Designing a minibinder against an Actinomycetota calcium binding protein

Target sequence: MRSPNRAALEALVAEATVDCYNESECVTGFYTMLDEHLDMPFQTEVLGAQVTVAGVDLTDENIVAICTRGRSRQRIRILDLPLPTPPPDGAQWIDAYRHWLR

Starting binder, 92 residues: HHYSEHEIEEMRKEKEKLYNEFKEIYEELKAFLEKHPSEEGQKLKNQIYDYLEALKNVPPHLLKHAINLLKLLIFIGKEVFEEIKEKAKAAQ

Here is the predicted structure of the unmutated complex.
Amino acid sequence: MRSPNRAALEALVAEATVDCYNESECVTGFYTMLDEHLDMPFQTEVLGAQVTVAGVDLTDENIVAICTRGRSRQRIRILDLPLPTPPPDGAQWIDAYRHWLR
Amino acid sequence: HHYSEHEIEEMRKEKEKLYNEFKEIYEELKAFLEKHPSEEGQKLKNQIYDYLEALKNVPPHLLKHAINLLKLLIFIGKEVFEEIKEKAKAAQ
């Protein structure tokens, strides 16, 4: 899948941030889109280990992925998590969130 | 997002601390594999090496990403390395 162009990313940003009046509301908007549309759970590979992304959460104005492997549970900003190839359905909302923060 | 020069310097220090911690895992794995060769271990070593090269020099706007990624890599790297050690012990 090719990377979305700038206009496509800007349309997604506009949709995620509709009716937002500050940065906190905008982050919540992106969280809502990810929580609803990102196809979870999905697996990604880190150093050859399978890591399951079970969900997303909103913490201190950061959208974090809830990652599990066996009994271990770890939270990492969704923007810093290596994604699988192909990415999960809904990953365009991660791209839009990254674009908005730049 | 604007980071002050002080914030950038603090992030650079933290990134270097984590980078060196990850490099220590690499060196320990390398020494382990000299005594206990395995395909899984060699694959892990090569993947860690590639990340160390990619994260060696990080421009300021990517420092936060590098820090958070290094934390994940250290955590998973230690887990996978322990699994490799356990398999080597079981094979003795």

At the site, the binder's helix 3 lies against the target's strands, reaching from target R77 and D80 at one end to target R69 at the other. Between them is a hydrophobic patch around target V46 and I76, while side chains from all three binder helices surround L47, on a target loop. All structures and outcomes here are computed, not measured, and may be mistaken. Each round alters the incumbent, the best design so far.

Round 1. Q: Does the E79V variant bind the target more tightly than the starting design does? A: Yes, it is predicted to, and becomes the incumbent. On helix 3, glutamate's salt bridge to target R69 and hydrogen bond to target S72 give way to valine packing against R69. Binder L72, F75 and V80 gain contacts with target P82, R73 and R69 respectively, so the benefit may lie in how this particular helix settles.

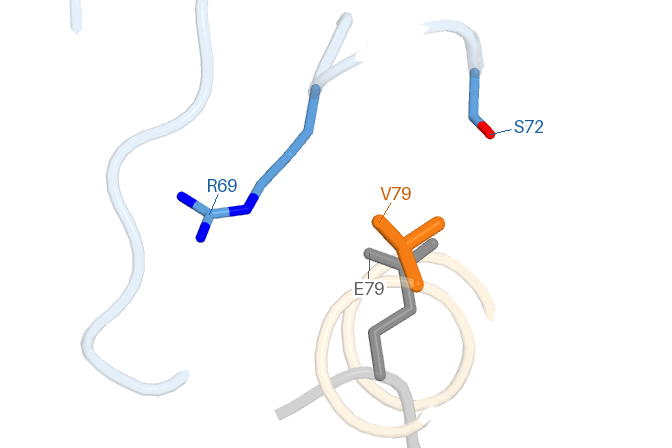
E79V, with the old side chain gray, the new one orange, and target R69 and S72 blue. In every panel, a dashed line is a polar contact in that particular model; the discussion ignores those that don't recur across predictions.

Round 2. Q: Any binding benefit from L72H? A: None; it is a large predicted liability. Leucine, midway along helix 3, rests against target V46, C67, I76 and P82. Histidine adds a hydrogen bond to target Q74 but loses P82. A polar ring probably suits this hydrophobic patch poorly.

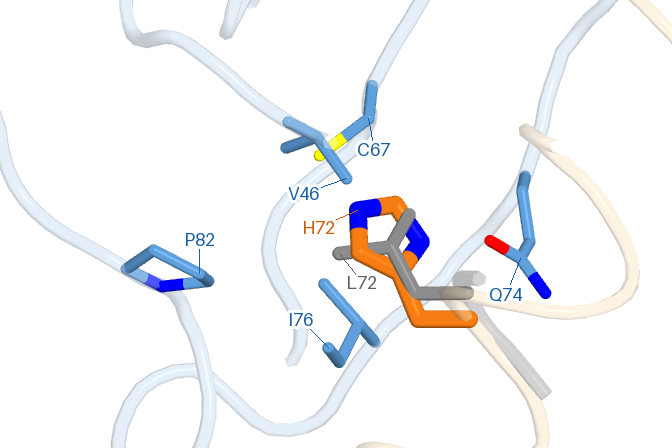
L72H among target V46, C67, Q74, I76 and P82.

Round 3. Q: Were the binder to carry Q47F, how would it fare? A: Likely on par with the incumbent, which stays. The helix 2 glutamine touches target L47, and phenylalanine reaches target G48 as well, but the extra surface apparently adds little.

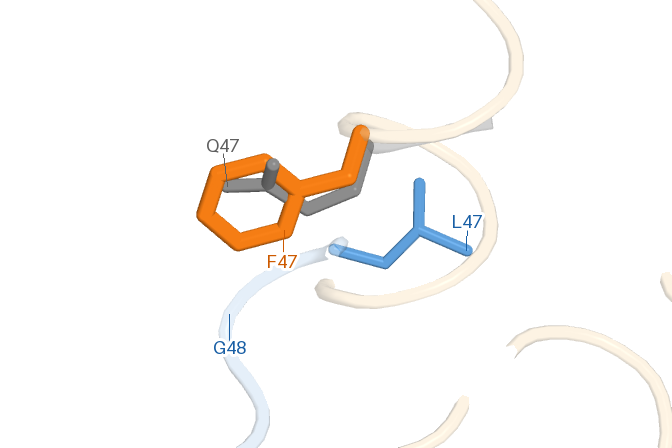
Q47F beside target L47 and G48.

Round 4. Q: Does N68Y tighten binding? A: No, predicted binding is far weaker. On helix 3, asparagine hydrogen-bonds to target D80. Tyrosine still touches D80 but bonds to target R77 instead, while binder H65 loses D80 and binder F22 loses target L47. The bulky ring seems to disrupt a close polar fit.

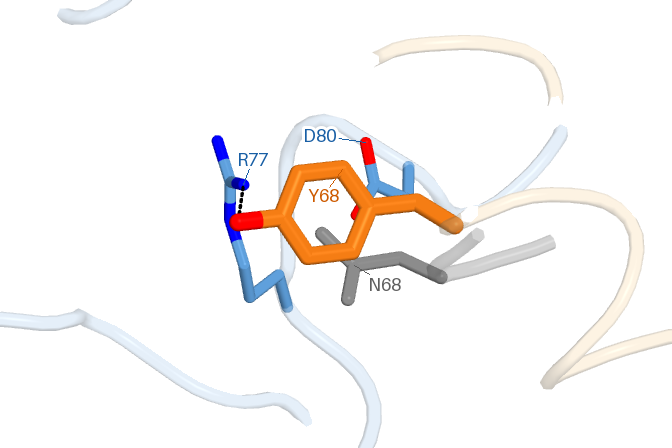
N68Y beside target R77 and D80.

Round 5. Q: Any benefit from N68D? A: None; the computed penalty is large. Aspartate loses the bond to target D80 and only grazes target Q74, R75 and I76. Since size hardly changes, repulsion from the acidic D80 and loss of the amide's hydrogen bond donor are plausible causes.

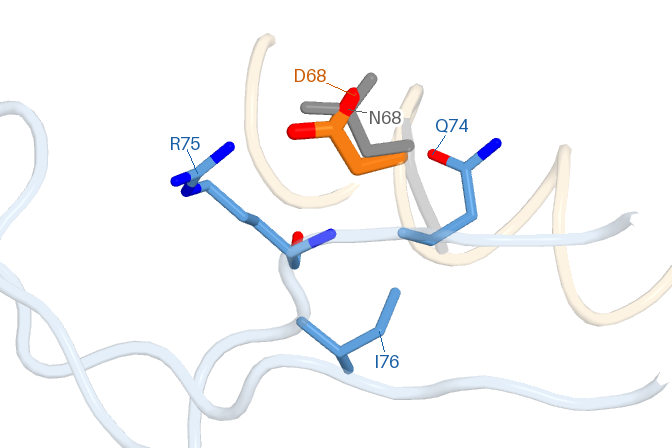
N68D near target Q74, R75 and I76, with the old binder laid onto the new pose.

Round 6. Q: How would a binder carrying G77F fare? A: Likely far worse than the incumbent. Both residues merely brush target L47 from helix 3, but binder F22 loses that leucine and binder V80 loses target R69. The ring may crowd the binder's own helices.

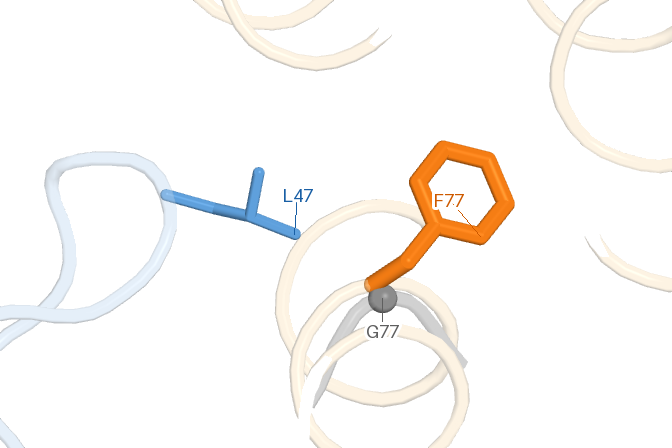
G77F near target L47.

Round 7. Q: Does the K64R variant bind more tightly? A: No, it is expected to bind about as tightly, and is not kept. Lysine, early in helix 3, lies against the similarly charged target R77, whereas arginine makes no lasting contact. Lost packing and relieved repulsion may cancel.

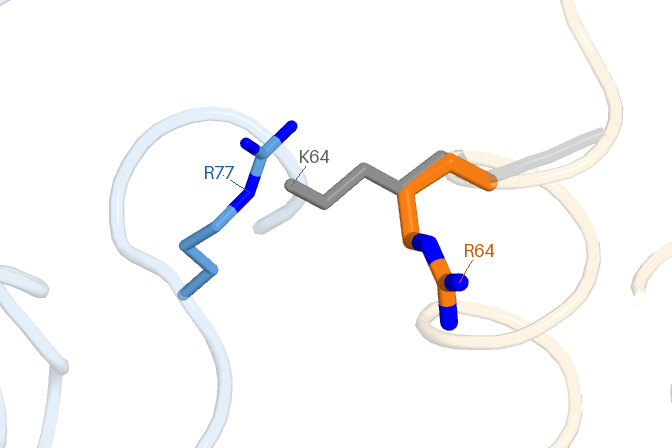
K64R near target R77.

Round 8. Q: Any binding benefit from F75R? A: Yes, a predicted benefit, making this the incumbent. Phenylalanine on helix 3 covers target S72, R73 and Q74, while arginine just skims S72. The binder shifts: its Y3 hydrogen-bonds to target D60, its L62 meets target R77, and its H65 leaves target D80 for N62. Binder K64's charge also moves away from R77. The gain may come from this rearrangement.

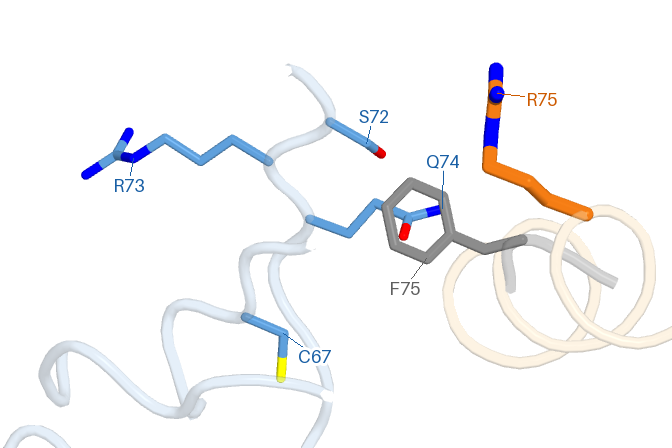
F75R with target C67, S72, R73 and Q74.

Round 9. Q: Were the binder to carry Q47E, how would it compare? A: Likely far worse. Glutamate on helix 2 lies against target L47 just as glutamine does, so the contacts leave the drop unexplained. A negative charge may be costly here.

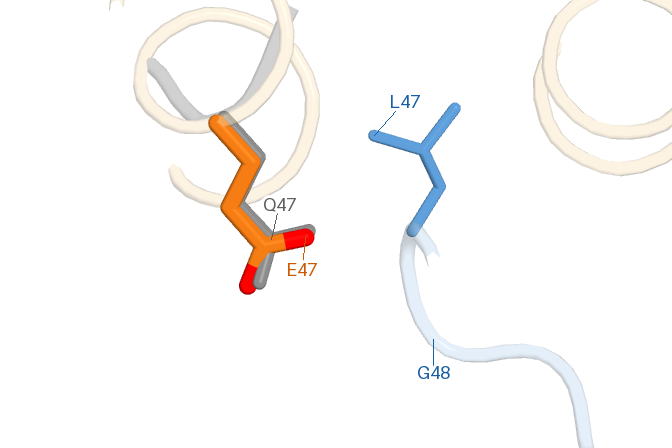
Q47E beside target L47 and G48.

Round 10. Q: Do L44M, A54G, V79E and V80L together tighten binding? A: No, modelled binding is about the same, and none is kept. On helix 2, M44 loosens contact with target L47, and position 54 stays off the interface. On helix 3, E79 restores the salt bridge to target R69, and L80 presses on target L47, G48 and A49, a loop valine only grazes. Gains and losses may offset each other.

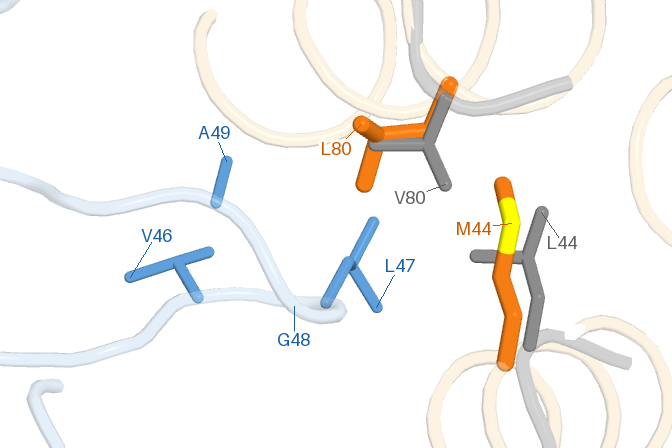
V80L and L44M with target V46, L47, G48 and A49.

Round 11. Q: Any benefit from Y3Q, L62F, L69F and L72Y? A: None; together they are a large predicted liability. Binder Q3, in a loop, loses the bond to target D60. On helix 3, F62 loses target R77, F69 keeps target D80, and Y72 adds target V46 to Q74 and I76. Binder N68 also loses a bond to the backbone of target R75. No single change can be blamed.

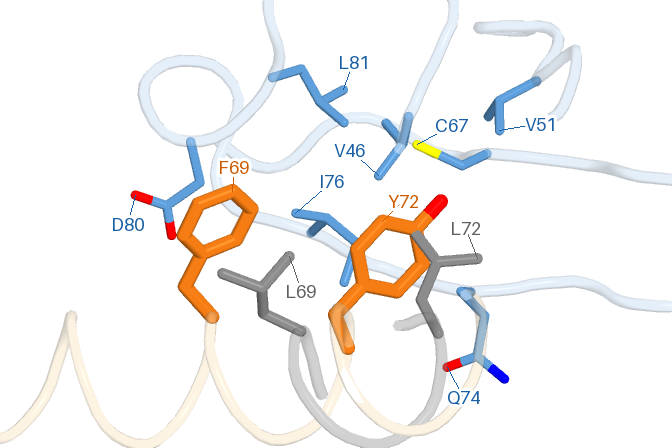
L72Y and L69F with target V46, Q74, I76 and D80.

Round 12. Q: How would the binder fare with Q47K, R75M, I76T and G77A? A: Likely better, and all four enter the incumbent. Where arginine hardly reaches the target, M75 spreads across target C67, T68, S72, R73 and Q74. Binder T76 keeps target V46 and L47 and trades R69 for V51. Binder K47 adds target G48, while A77, like glycine, only brushes target L47. The pose shifts, returning binder H65 to target D80 and releasing binder Y3 and L62. Methionine's flexible, nonpolar chain plausibly suits the strands, but its share is not isolated.

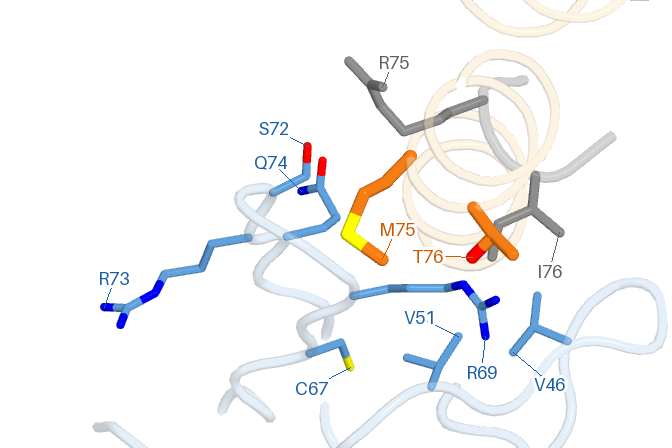
I76T and R75M with target V46, V51, C67, R69, S72, R73 and Q74.

Round 13. Q: Does the V79E variant bind more tightly? A: No, predicted binding is about level, so valine stays. Glutamate keeps contact with target R69 and adds a hydrogen bond to target S72. Valine's earlier advantage apparently depends on its surroundings.

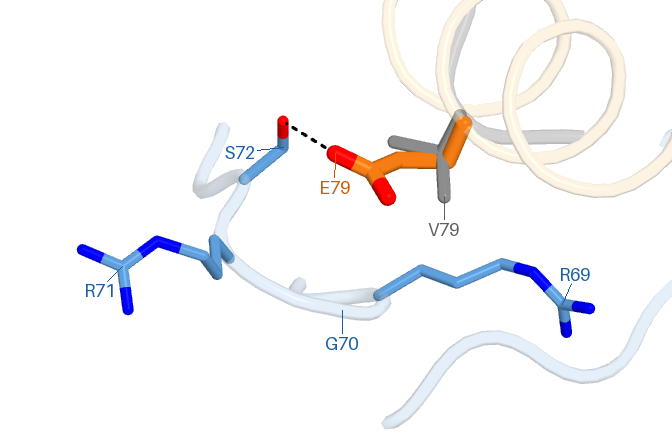
V79E beside target R69, G70, R71 and S72.

Round 14. Q: Any benefit from N68E, K71Y, L73I and V80E, all on helix 3? A: None; computed binding falls sharply. Binder E68 exchanges asparagine's bonds to target D80 and the R77 backbone for one to the backbone of target R75. Binder Y71 and I73 keep target Q74 and L47 respectively, and E80 moves from target R69 to G48. The acid at 68 is a suspect, given round 5, though it is not tested alone.

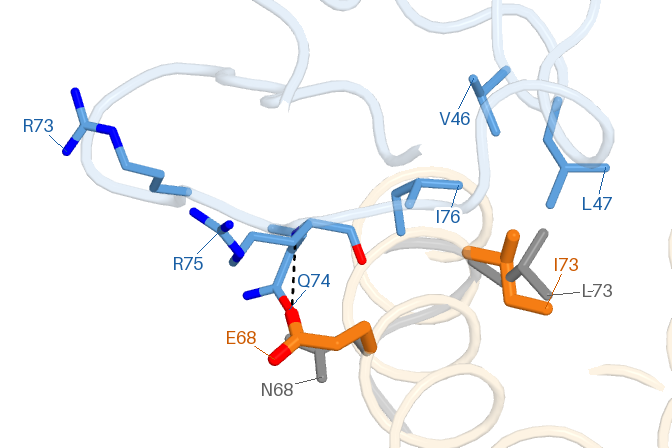
N68E and L73I near target L47, Q74, R75 and I76, with the old binder laid onto the new pose.

Round 15. Q: Were the binder to carry L72F, how would it fare? A: Likely far worse. Phenylalanine keeps target V46 and I76 but swaps C67 and P82 for V51 and Q74, and binder F22 loses target L47. As with histidine, a flat ring seems to fit less well than branched leucine, even when it is hydrophobic.

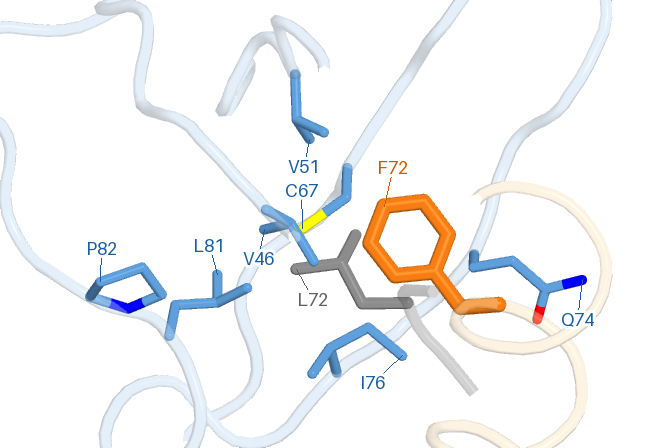
L72F among target V46, V51, C67, Q74, I76 and P82.

Round 16. Q: Do H65N, N68Y, K71L and T76I tighten binding? A: No, predicted binding is much weaker. On helix 3, N65 and Y68 both abandon target D80, the first for target R77 and the second for target V64 and R75. Binder L71 slips almost clear of target Q74, while binder I76 adds target R69. Losing D80 may matter most, echoing round 4, but the changes are not separated.

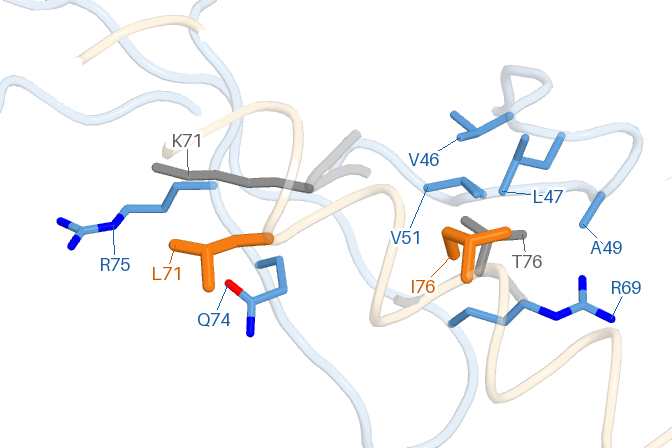
T76I and K71L with target V46, L47, V51, R69 and Q74.

The best design overall comes from round 12. It differs from the start by Q47K, F75M, I76T, G77A and E79V, and is predicted to bind far better, with a confidently modelled interface.

Final sequence: HHYSEHEIEEMRKEKEKLYNEFKEIYEELKAFLEKHPSEEGQKLKNKIYDYLEALKNVPPHLLKHAINLLKLLIMTAKVVFEEIKEKAKAAQ

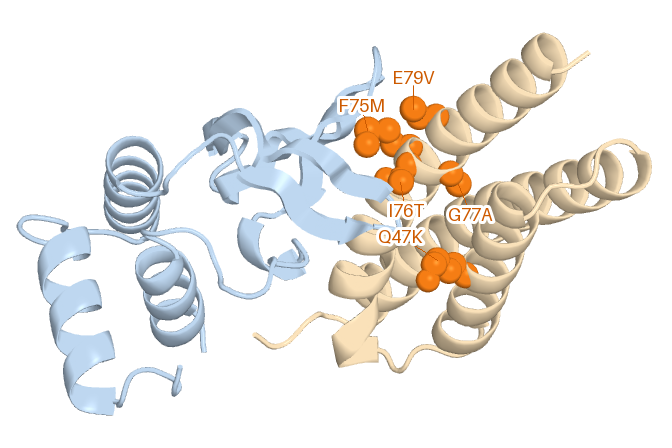
The final complex, with the target pale blue, the binder pale orange and the changed side chains as orange spheres.

The predictions favor a binder whose helix 3 carries most of the interface. They prefer a small neutral amide at binder 68, bonding to target D80 and the R77 backbone with binder H65 alongside, and leucine at 72 against target V46, C67, I76 and P82. Binder F22, L44, I48, Y51 and L73 supply a hydrophobic cradle for target L47. Binder K47, flexible M75, and small T76 and A77 are favored as a set. Near target R69, binder E83 provides a salt bridge, and position 79 accepts valine or glutamate in the final setting. The predictions argue against rings at binder 72, acids or tyrosine at 68, a bulky residue at 77 and glutamate at 47.